User: How can a small protein grip a surface that mixes small nonpolar side chains with polar loops, where every hydrogen bond competes with water? My target is a flavodoxin-like fold domain-containing protein from Sphingomonas.

Target sequence: MLNVTPGDLHHLIVLGHPAPNSFNHAVASAYADSIRQCGQSPTIRDLYAIGFDPLLRAAERAEAADFRLSPDVEWELELVRTARVITLVYPIWFGMPPAIITGYVDRVLGAGLSATAIRHNKPHEMLENKDFVLVTTSGSTLPWLAERGQWEGMREAFDSYLETIFSFASVEHEHLDSIVTPLAQDYAAQCLGRVADRARLVCSRVLSRAHQQQKIDKLRKGT

Starting 63-residue minibinder: QRMSLFDYLMSKGLSSVEALKKAREVQKAIRNGEDGDDDDDKYIDFEDPRFNFTAEEYEKLLQ

Structure prediction before any mutation:
């Protein structure tokens, strides 16, 4: 008998594309649907649709004398706290995530994290042991993005760095290249299938990790 | 609130495979059934401005 039900496993999907009918929205929908089919619980935060403000305030810096979290950040943090998986869905623009995605990192995921805490390599209190997943698109091909080391540089500076400073249990990146308008039907189906498969693998890993943690917790509580 | 036809169909319970197939069929039908070039039917345009509506608008359009 499972002590953790799949419905208790929450996925926060942060979506950063300005066009409400974009392929990125379709990606987020297919990803979320696959999570539901696994019996787990997805929530999509469409940052453009909710009017998320990417600008970090002076008082939002962890080391500010008047440090305080803004109410919108507190709202997002409740979703983050509850989630076992943080998934970012976005297009790569100019070799980088969009400003609105980096703003979410600045204001929400990075909330209260000081440079001192980072230097001391202290595990992140809220984010530790969560899984981190990136699902991205580009109009260009992956070889084109990689030609001058740009792809690997971006993954080191964003994926790997955030895994380290936020103490994520893992980072995975599913990249969909050659996403243009209009899109070949068979290729769109292939991409959405890859996204659904990724979500299933993430769901399986999260469930397995939750069972392993319960097993460890029972041994520690044993007399 | 606005969404693609694909996302609308997903919100109504179709799988991504079903929604993609159905969205293509609807886009083809709106082109007045013209089959002058089969290659046009192999593509889907998620950002087609004729398919950027609210759920309520889609329900009226597709009833």

Expert: It has to bury nonpolar surface while giving new partners to the polar groups it covers. The structures and outcomes here all come from prediction, with no binding measured. Each round mutates the working design, meaning the best binder so far.

User: The first round changes serine 15 to asparagine, phenylalanine 46 to tyrosine, glutamate 47 to aspartate and asparagine 52 to methionine. Ser15 grazes target Asp33, Phe46 rests on target Phe23 and Ala26, and the other two meet target Asn21. Does this improve, impair or maintain binding?

Expert: It likely impairs it greatly, with no reliable bound arrangement predicted. Tyrosine's hydroxyl may suit that nonpolar patch poorly, but four simultaneous mutations obscure the cause.

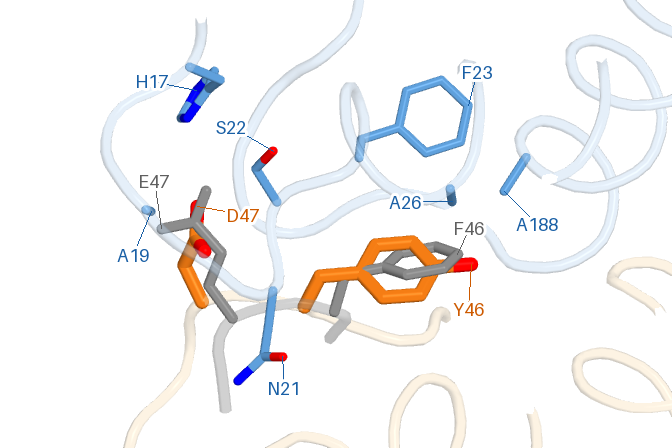
Phenylalanine 46 to tyrosine and glutamate 47 to aspartate, with old side chains gray, new ones orange, and target residues including Asn21 and Phe23 blue. Only one of the repeated predictions is pictured each time, with dashes for its possible hydrogen bonds; only those that persist from model to model count as bonds in the text.

User: Next come phenylalanine 6 to glycine, serine 16 to methionine, lysine 42 to asparagine and phenylalanine 51 to arginine. Phe6 lies against target Ala26 and Leu192, Lys42 bonds to target Gln185's backbone, and the others make faint contact. Is association disrupted?

Expert: Yes, it is predicted to suffer severely. Glycine removes a ring bridging two target helices and may also loosen the binder's first helix.

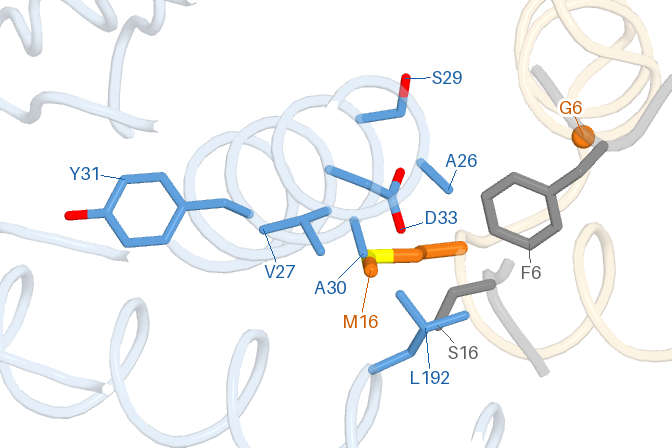
Phenylalanine 6 to glycine and serine 16 to methionine, overlaid on the earlier pose near target Ala26, Ala30 and Leu192.

User: What is the expected effect of arginine 24 to asparagine with lysine 42 to asparagine? Both meet target Gln185, Arg24 from the second helix and Lys42 from a loop.

Expert: They are expected to enhance binding, and both enter the working design. Asn24 keeps the contact and adds a hydrogen bond to Gln185, plausibly because its short amide pairs well with glutamine's. Asn42 retains the backbone bond, and elsewhere binder Phe51 gains a backbone hydrogen bond to target Asn21.

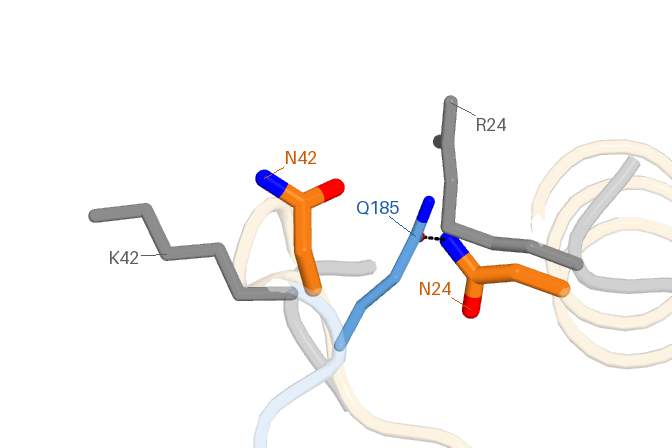
Lysine 42 to asparagine and arginine 24 to asparagine beside target Gln185.

User: Take methionine 3 to glutamine, phenylalanine 46 to tyrosine and asparagine 52 to threonine. Met3 skims target Pro20, Phe46 covers target Phe23 and Ala26, and Asn52 touches target Asn21. Upgrade or downgrade?

Expert: A large predicted downgrade, with no dependable placement. As in the first round, binder positions 46 and 52 change together, so either could be responsible.

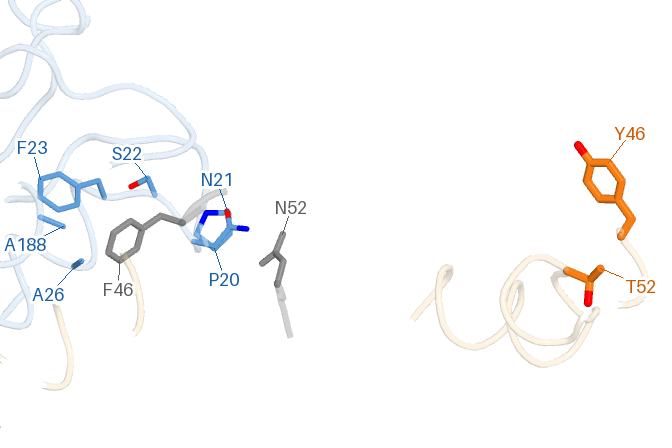
Phenylalanine 46 to tyrosine and asparagine 52 to threonine, overlaid on the earlier pose near target Asn21 and Phe23.

User: Good or bad for binding: aspartate 7 to threonine, leucine 20 to glutamate, phenylalanine 46 to tyrosine and aspartate 48 to leucine? Asp7 hydrogen-bonds to target Ser29, Leu20 covers target Ala188 and Ala189, and the other two make backbone bonds to target Asn21.

Expert: Very bad, by prediction. Besides repeating the tyrosine, this sets a charge against two alanines, which probably cannot repay the cost of stripping away its water.

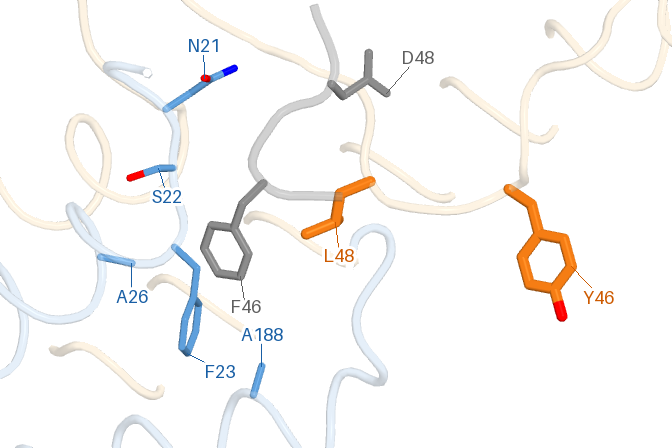
Phenylalanine 46 to tyrosine and aspartate 48 to leucine, overlaid on the earlier pose near target Asn21 and Phe23.

User: Estimate the effect of serine 4 to glycine, serine 16 to isoleucine and lysine 21 to glutamate. Ser4 leans on target Asn21, while Ser16 and Lys21 only brush target Ala30 and Gln185, respectively.

Expert: Modelled binding improves, and all three are kept. Ile16 now spans target Ala30 and Leu192, and binder Leu20 also reaches Leu192. Gly4 and Glu21 hardly touch the target, so the enlarged hydrophobic patch is the likeliest explanation, though its effect is not isolated.

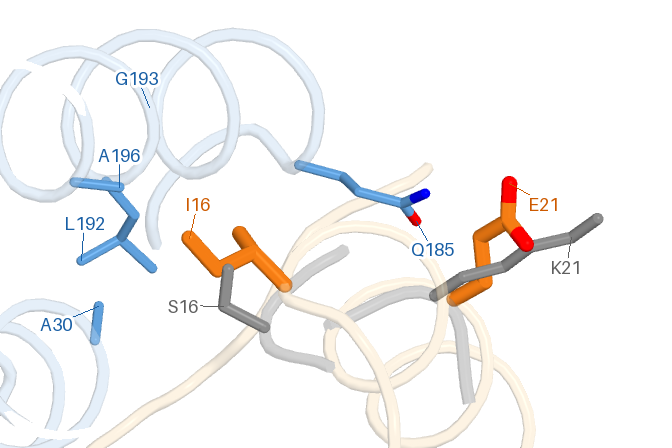
Serine 16 to isoleucine and lysine 21 to glutamate near target Ala30, Gln185 and Leu192.

User: Do arginine 2 to valine, tyrosine 43 to methionine and aspartate 45 to leucine disrupt association? Arg2 grazes target Pro20, Tyr43 lies on target Pro182, and Asp45 hydrogen-bonds to target Thr181.

Expert: Yes, heavily, and no convincing complex is predicted. Aromatic rings sit well on proline, and leucine cannot replace aspartate's hydrogen bond, so two holds on one target loop may go together.

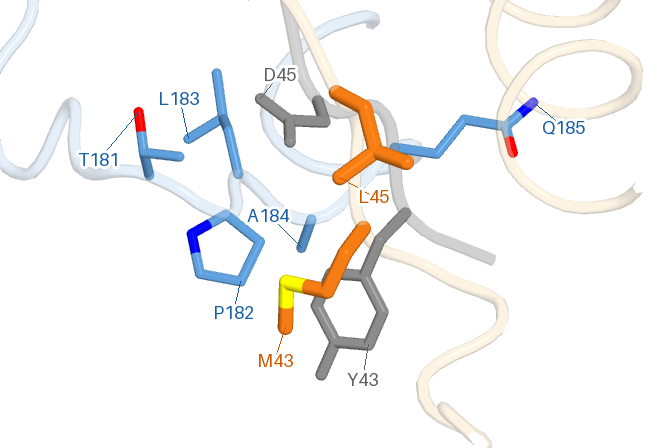
Tyrosine 43 to methionine and aspartate 45 to leucine beside target Thr181 and Pro182.

User: What should I expect from phenylalanine 6 to isoleucine, aspartate 7 to leucine and phenylalanine 46 to glutamine? All three contact target Ala26, and Phe46 now also reaches target Leu183 and Ala188.

Expert: Binding is expected to diminish sharply. Losing both rings probably leaves nonpolar surface uncovered, while leucine gives up aspartate's hydrogen bonding.

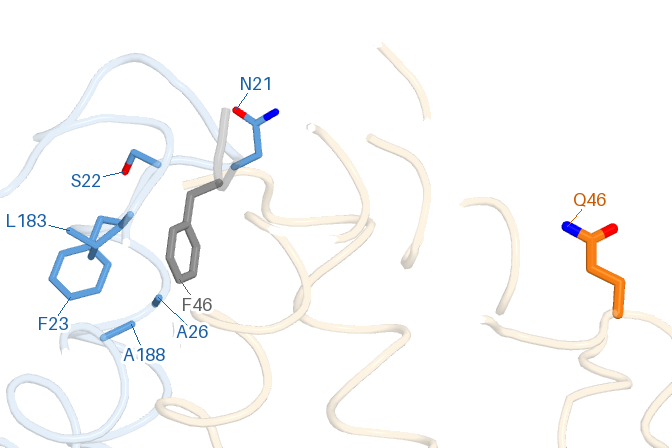
Phenylalanine 46 to glutamine, overlaid on the earlier pose near target Phe23, Ala26 and Leu183.

User: Consider phenylalanine 6 to methionine, aspartate 7 to valine, phenylalanine 46 to tyrosine and asparagine 52 to valine. The first three surround target Ala26, and Asn52 meets target Asn21. Upgrade or downgrade?

Expert: A predicted downgrade, though the binder still docks. Met6 scarcely reaches target Ala26 and Leu192, Val7 touches target His25 without hydrogen bonds, and Val52 meets target Pro20 and Asn21. Tyr46 keeps target Phe23 and Leu183 but leaves Ala26 and Ala188. Tyrosine can therefore fit, and the loss may reflect looser contact around Ala26.

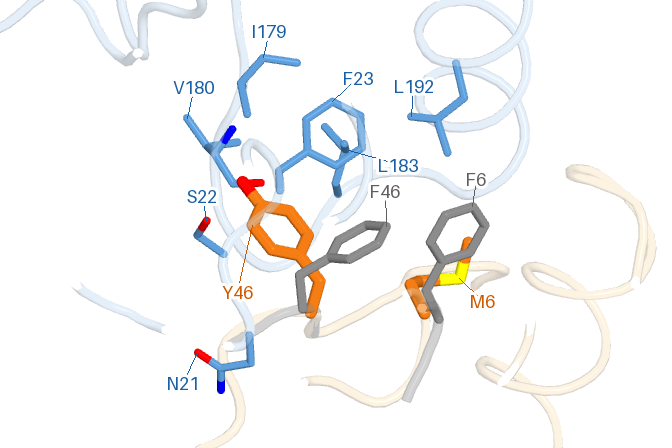
Phenylalanine 46 to tyrosine and phenylalanine 6 to methionine near target Phe23, Leu183 and Leu192.

User: Good or bad: isoleucine 44 to lysine with phenylalanine 46 to isoleucine? Ile44 pairs backbones with target Leu183, which Phe46's ring also touches.

Expert: Very bad in the prediction, which finds no settled arrangement. Lysine could in principle keep the backbone bond, so I suspect that isoleucine lacks the ring's reach, although the new charge may also disturb the binder's loop.

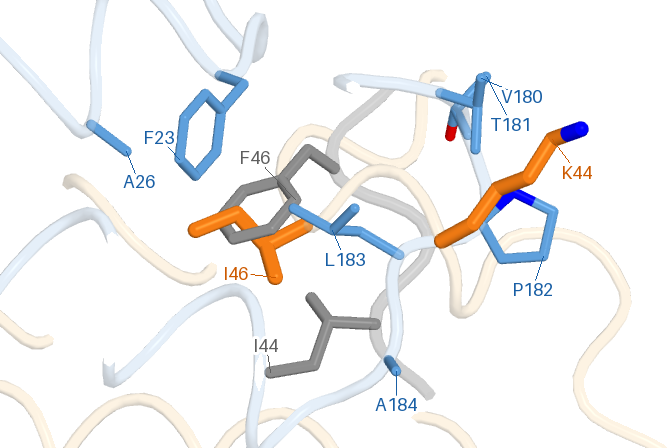
Phenylalanine 46 to isoleucine and isoleucine 44 to lysine, overlaid on the earlier pose near target Phe23 and Leu183.

User: Estimate the effect of aspartate 7 to glutamate, valine 17 to lysine, glycine 33 to alanine and aspartate 41 to glutamate. Only Asp7 steadily contacts the target, at His25, Ala26 and Ser29.

Expert: Predicted binding improves, and all four join the working design. Glu7 keeps His25 and the bond to Ala26's backbone but drops Ser29. Binder Gly4 and Asn52 gain hydrogen bonds to target Asn21, while binder Asp48 loses one. Glutamate, lysine and alanine favor helices more than the residues they replace, so a steadier binder may contribute.

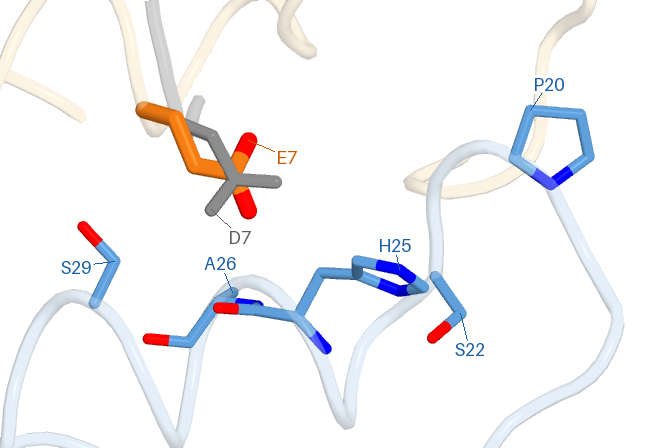
Aspartate 7 to glutamate beside target His25, Ala26 and Ser29.

User: Do glycine 4 to serine and leucine 20 to glutamine disrupt association? Gly4's backbone bonds to target Asn21, and Leu20 covers target Ala188, Ala189 and Leu192.

Expert: Yes, predicted association falls steeply. Earlier designs dock with Ser4, so the stronger suspect is glutamine's polar amide facing three nonpolar side chains.

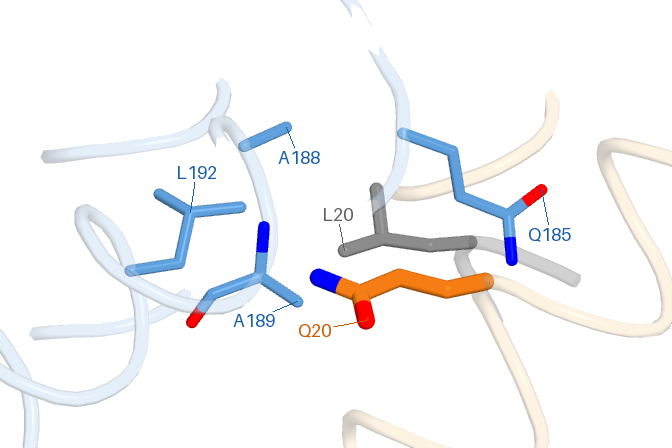
Leucine 20 to glutamine, overlaid on the earlier pose near target Ala188, Ala189 and Leu192.

User: What is expected of phenylalanine 6 to leucine, glutamate 7 to threonine, glutamate 21 to lysine and isoleucine 44 to serine? Phe6 and Glu7 share target Ala26, Glu21 grazes target Gln185, and Ile44 bonds to target Leu183.

Expert: Much weaker binding is expected, with no trustworthy placement. Leucine may underfill the ring's space and threonine may weaken the helix, but the causes cannot be separated.

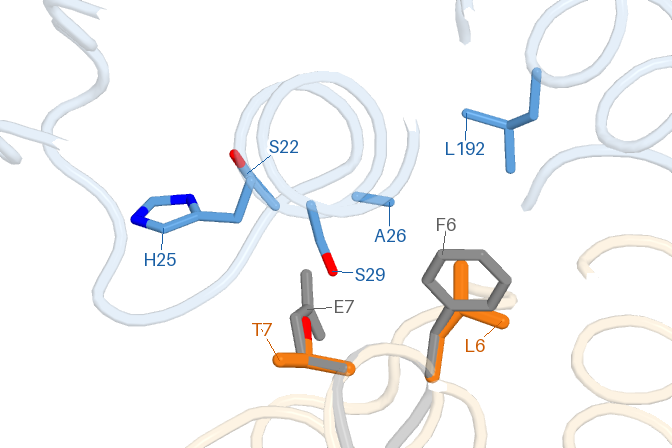
Glutamate 7 to threonine and phenylalanine 6 to leucine, overlaid on the earlier pose near target His25, Ala26 and Leu192.

User: Is glutamate 7 to phenylalanine with asparagine 42 to isoleucine an upgrade or a downgrade? The original residues bond to the backbones of target Ala26 and Gln185, respectively.

Expert: A large computed downgrade. Phe7 lies against target Asn21, His25 and Ala26 without the hydrogen bond, while Ile42 keeps its backbone bond. Binder Leu20 loses target Leu192, and binder Phe46 loses target Ser22 and Leu183, suggesting that the added bulk displaces existing contacts.

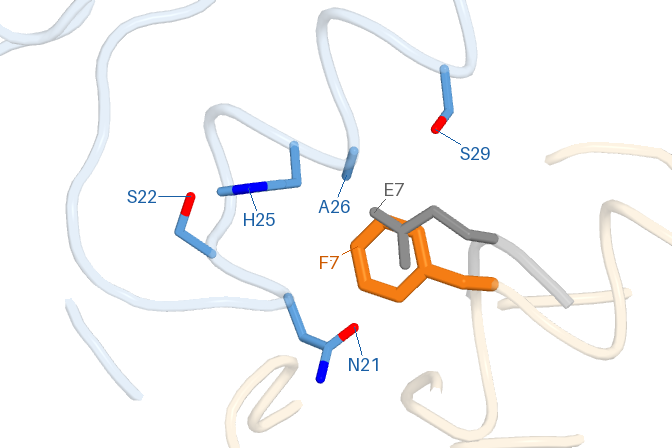
Glutamate 7 to phenylalanine beside target Asn21, His25 and Ala26.

User: Good or bad: phenylalanine 6 to asparagine, isoleucine 16 to tryptophan and asparagine 52 to histidine? Phe6 and Ile16 share target Leu192, and Asn52 hydrogen-bonds to target Asn21.

Expert: Very bad for predicted binding. Trp16 extends to target Gly193 and Ala196, but Asn6 only skims target Ala26, His52 loses the hydrogen bond, and binder Phe46 leaves target Leu183 and Ala188. Extra contact at the edge apparently cannot offset losses at the center.

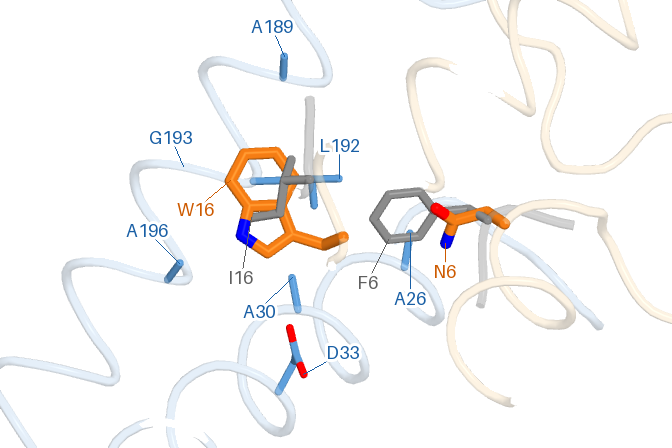
Isoleucine 16 to tryptophan and phenylalanine 6 to asparagine near target Ala26, Leu192 and Ala196.

User: Estimate the effect of glutamate 7 to leucine, glutamate 21 to aspartate, tyrosine 43 to asparagine and phenylalanine 51 to glutamate. Their target contacts include, in order, Ala26, Gln185 (faintly), Pro182 and Asn21.

Expert: They likely impair binding greatly, as the prediction gives no firm complex. Losing Glu7's hydrogen bond and the ring over target Pro182 could both matter.

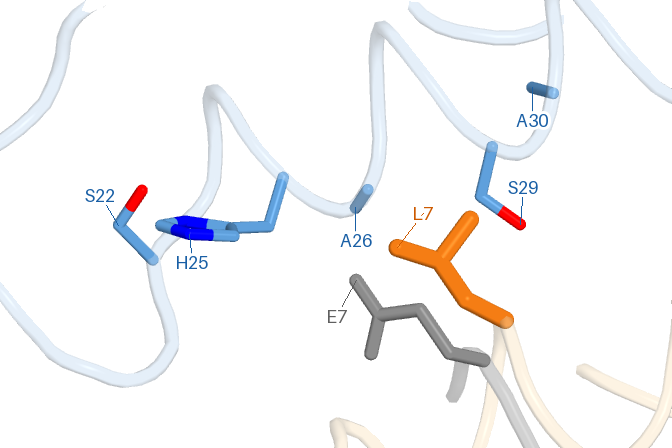
Glutamate 7 to leucine, overlaid on the earlier pose near target His25 and Ala26.

User: Do isoleucine 16 to phenylalanine, asparagine 24 to threonine and isoleucine 44 to methionine disrupt association? Ile16 spans target Ala30 and Leu192, while Asn24 and Ile44 bond to target Gln185 and Leu183, respectively.

Expert: Yes, modelled association weakens. Phe16 trades Ala30 for target Gly193 and Ala196, Thr24 touches Gln185 without a hydrogen bond, and Met44 keeps the backbone pairing. The lost bond or the lost bridge between target helices may be responsible.

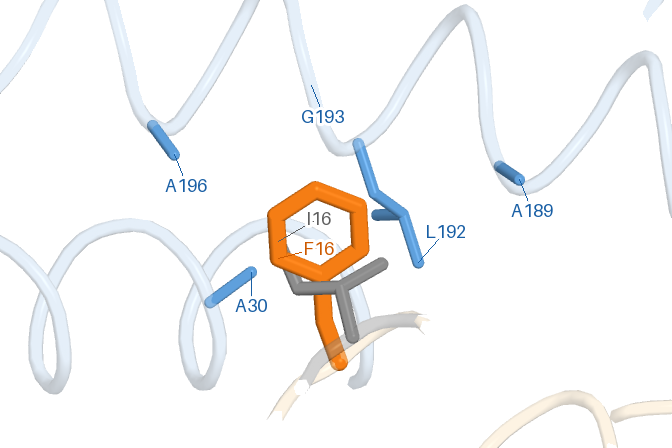
Isoleucine 16 to phenylalanine among target Ala30, Leu192, Gly193 and Ala196.

User: What is the expected effect of isoleucine 16 to methionine with glutamate 47 to serine? Ile16 bridges target Ala30 and Leu192, and Glu47 rests on target Ala19 and Ser22.

Expert: Binding is expected to diminish greatly. Met16 reaches target Leu192 and Gly193 but misses Ala30, and Ser47 makes only glancing contacts. Flexible methionine may bridge less well, and serine seems too short to replace glutamate.

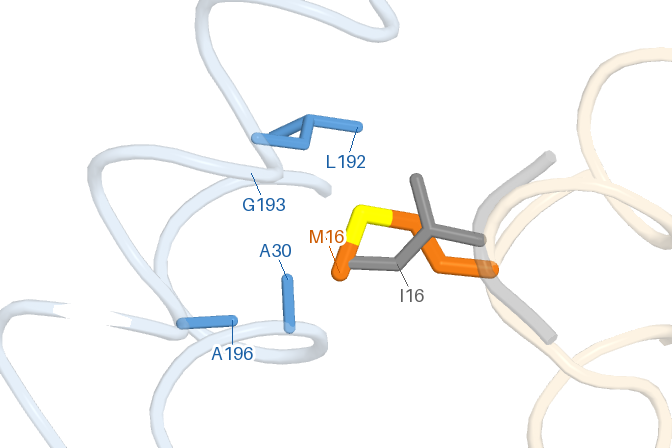
Isoleucine 16 to methionine near target Ala30, Leu192 and Gly193.

User: Which design comes out best, and what does this target want?

Expert: The working design from round eleven, which also carries the mutations from rounds three and six, is predicted to bind far better than the start, with a confidently modelled interface.

Final sequence: QRMGLFEYLMSKGLSIKEALEKANEVQKAIRNAEDGDDDDENYIDFEDPRFNFTAEEYEKLLQ

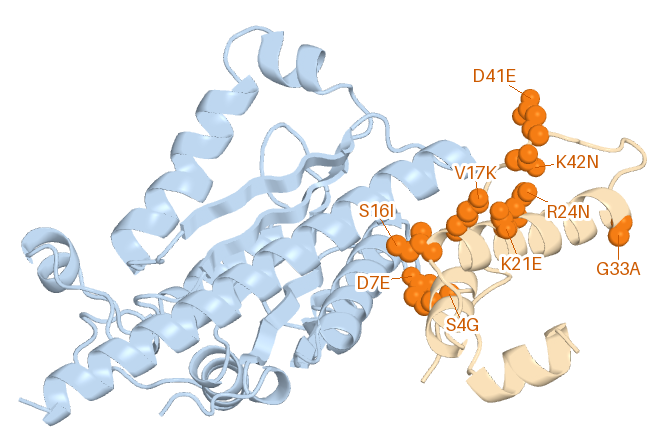
The whole final complex, with the target pale blue, the binder pale orange and side chains that differ from the start as orange spheres.

The predictions favor a hydrophobic center of four binder residues. Phe6 and Ile16 bridge from target Ala26 and Ala30, respectively, to Leu192. Leu20 covers target Ala188, Ala189 and Leu192, and Phe46 fits among target Phe23, Ala26, Leu183 and Ala188.

Around that center, they favor an acidic side chain at binder position 7, asparagines at 24 and 52 for target Gln185 and Asn21, a ring at 43 over target Pro182, and glutamate at 47 beside target Ser22. Binder positions 42 and 44 hold target Gln185 and Leu183 through backbone bonds, which survive some side-chain changes.

They disfavor replacing either central phenylalanine, putting a polar group at 20, making 7 nonpolar, or exchanging Ile16 for something longer or bulkier. Because every round combines mutations, each of these preferences remains an inference.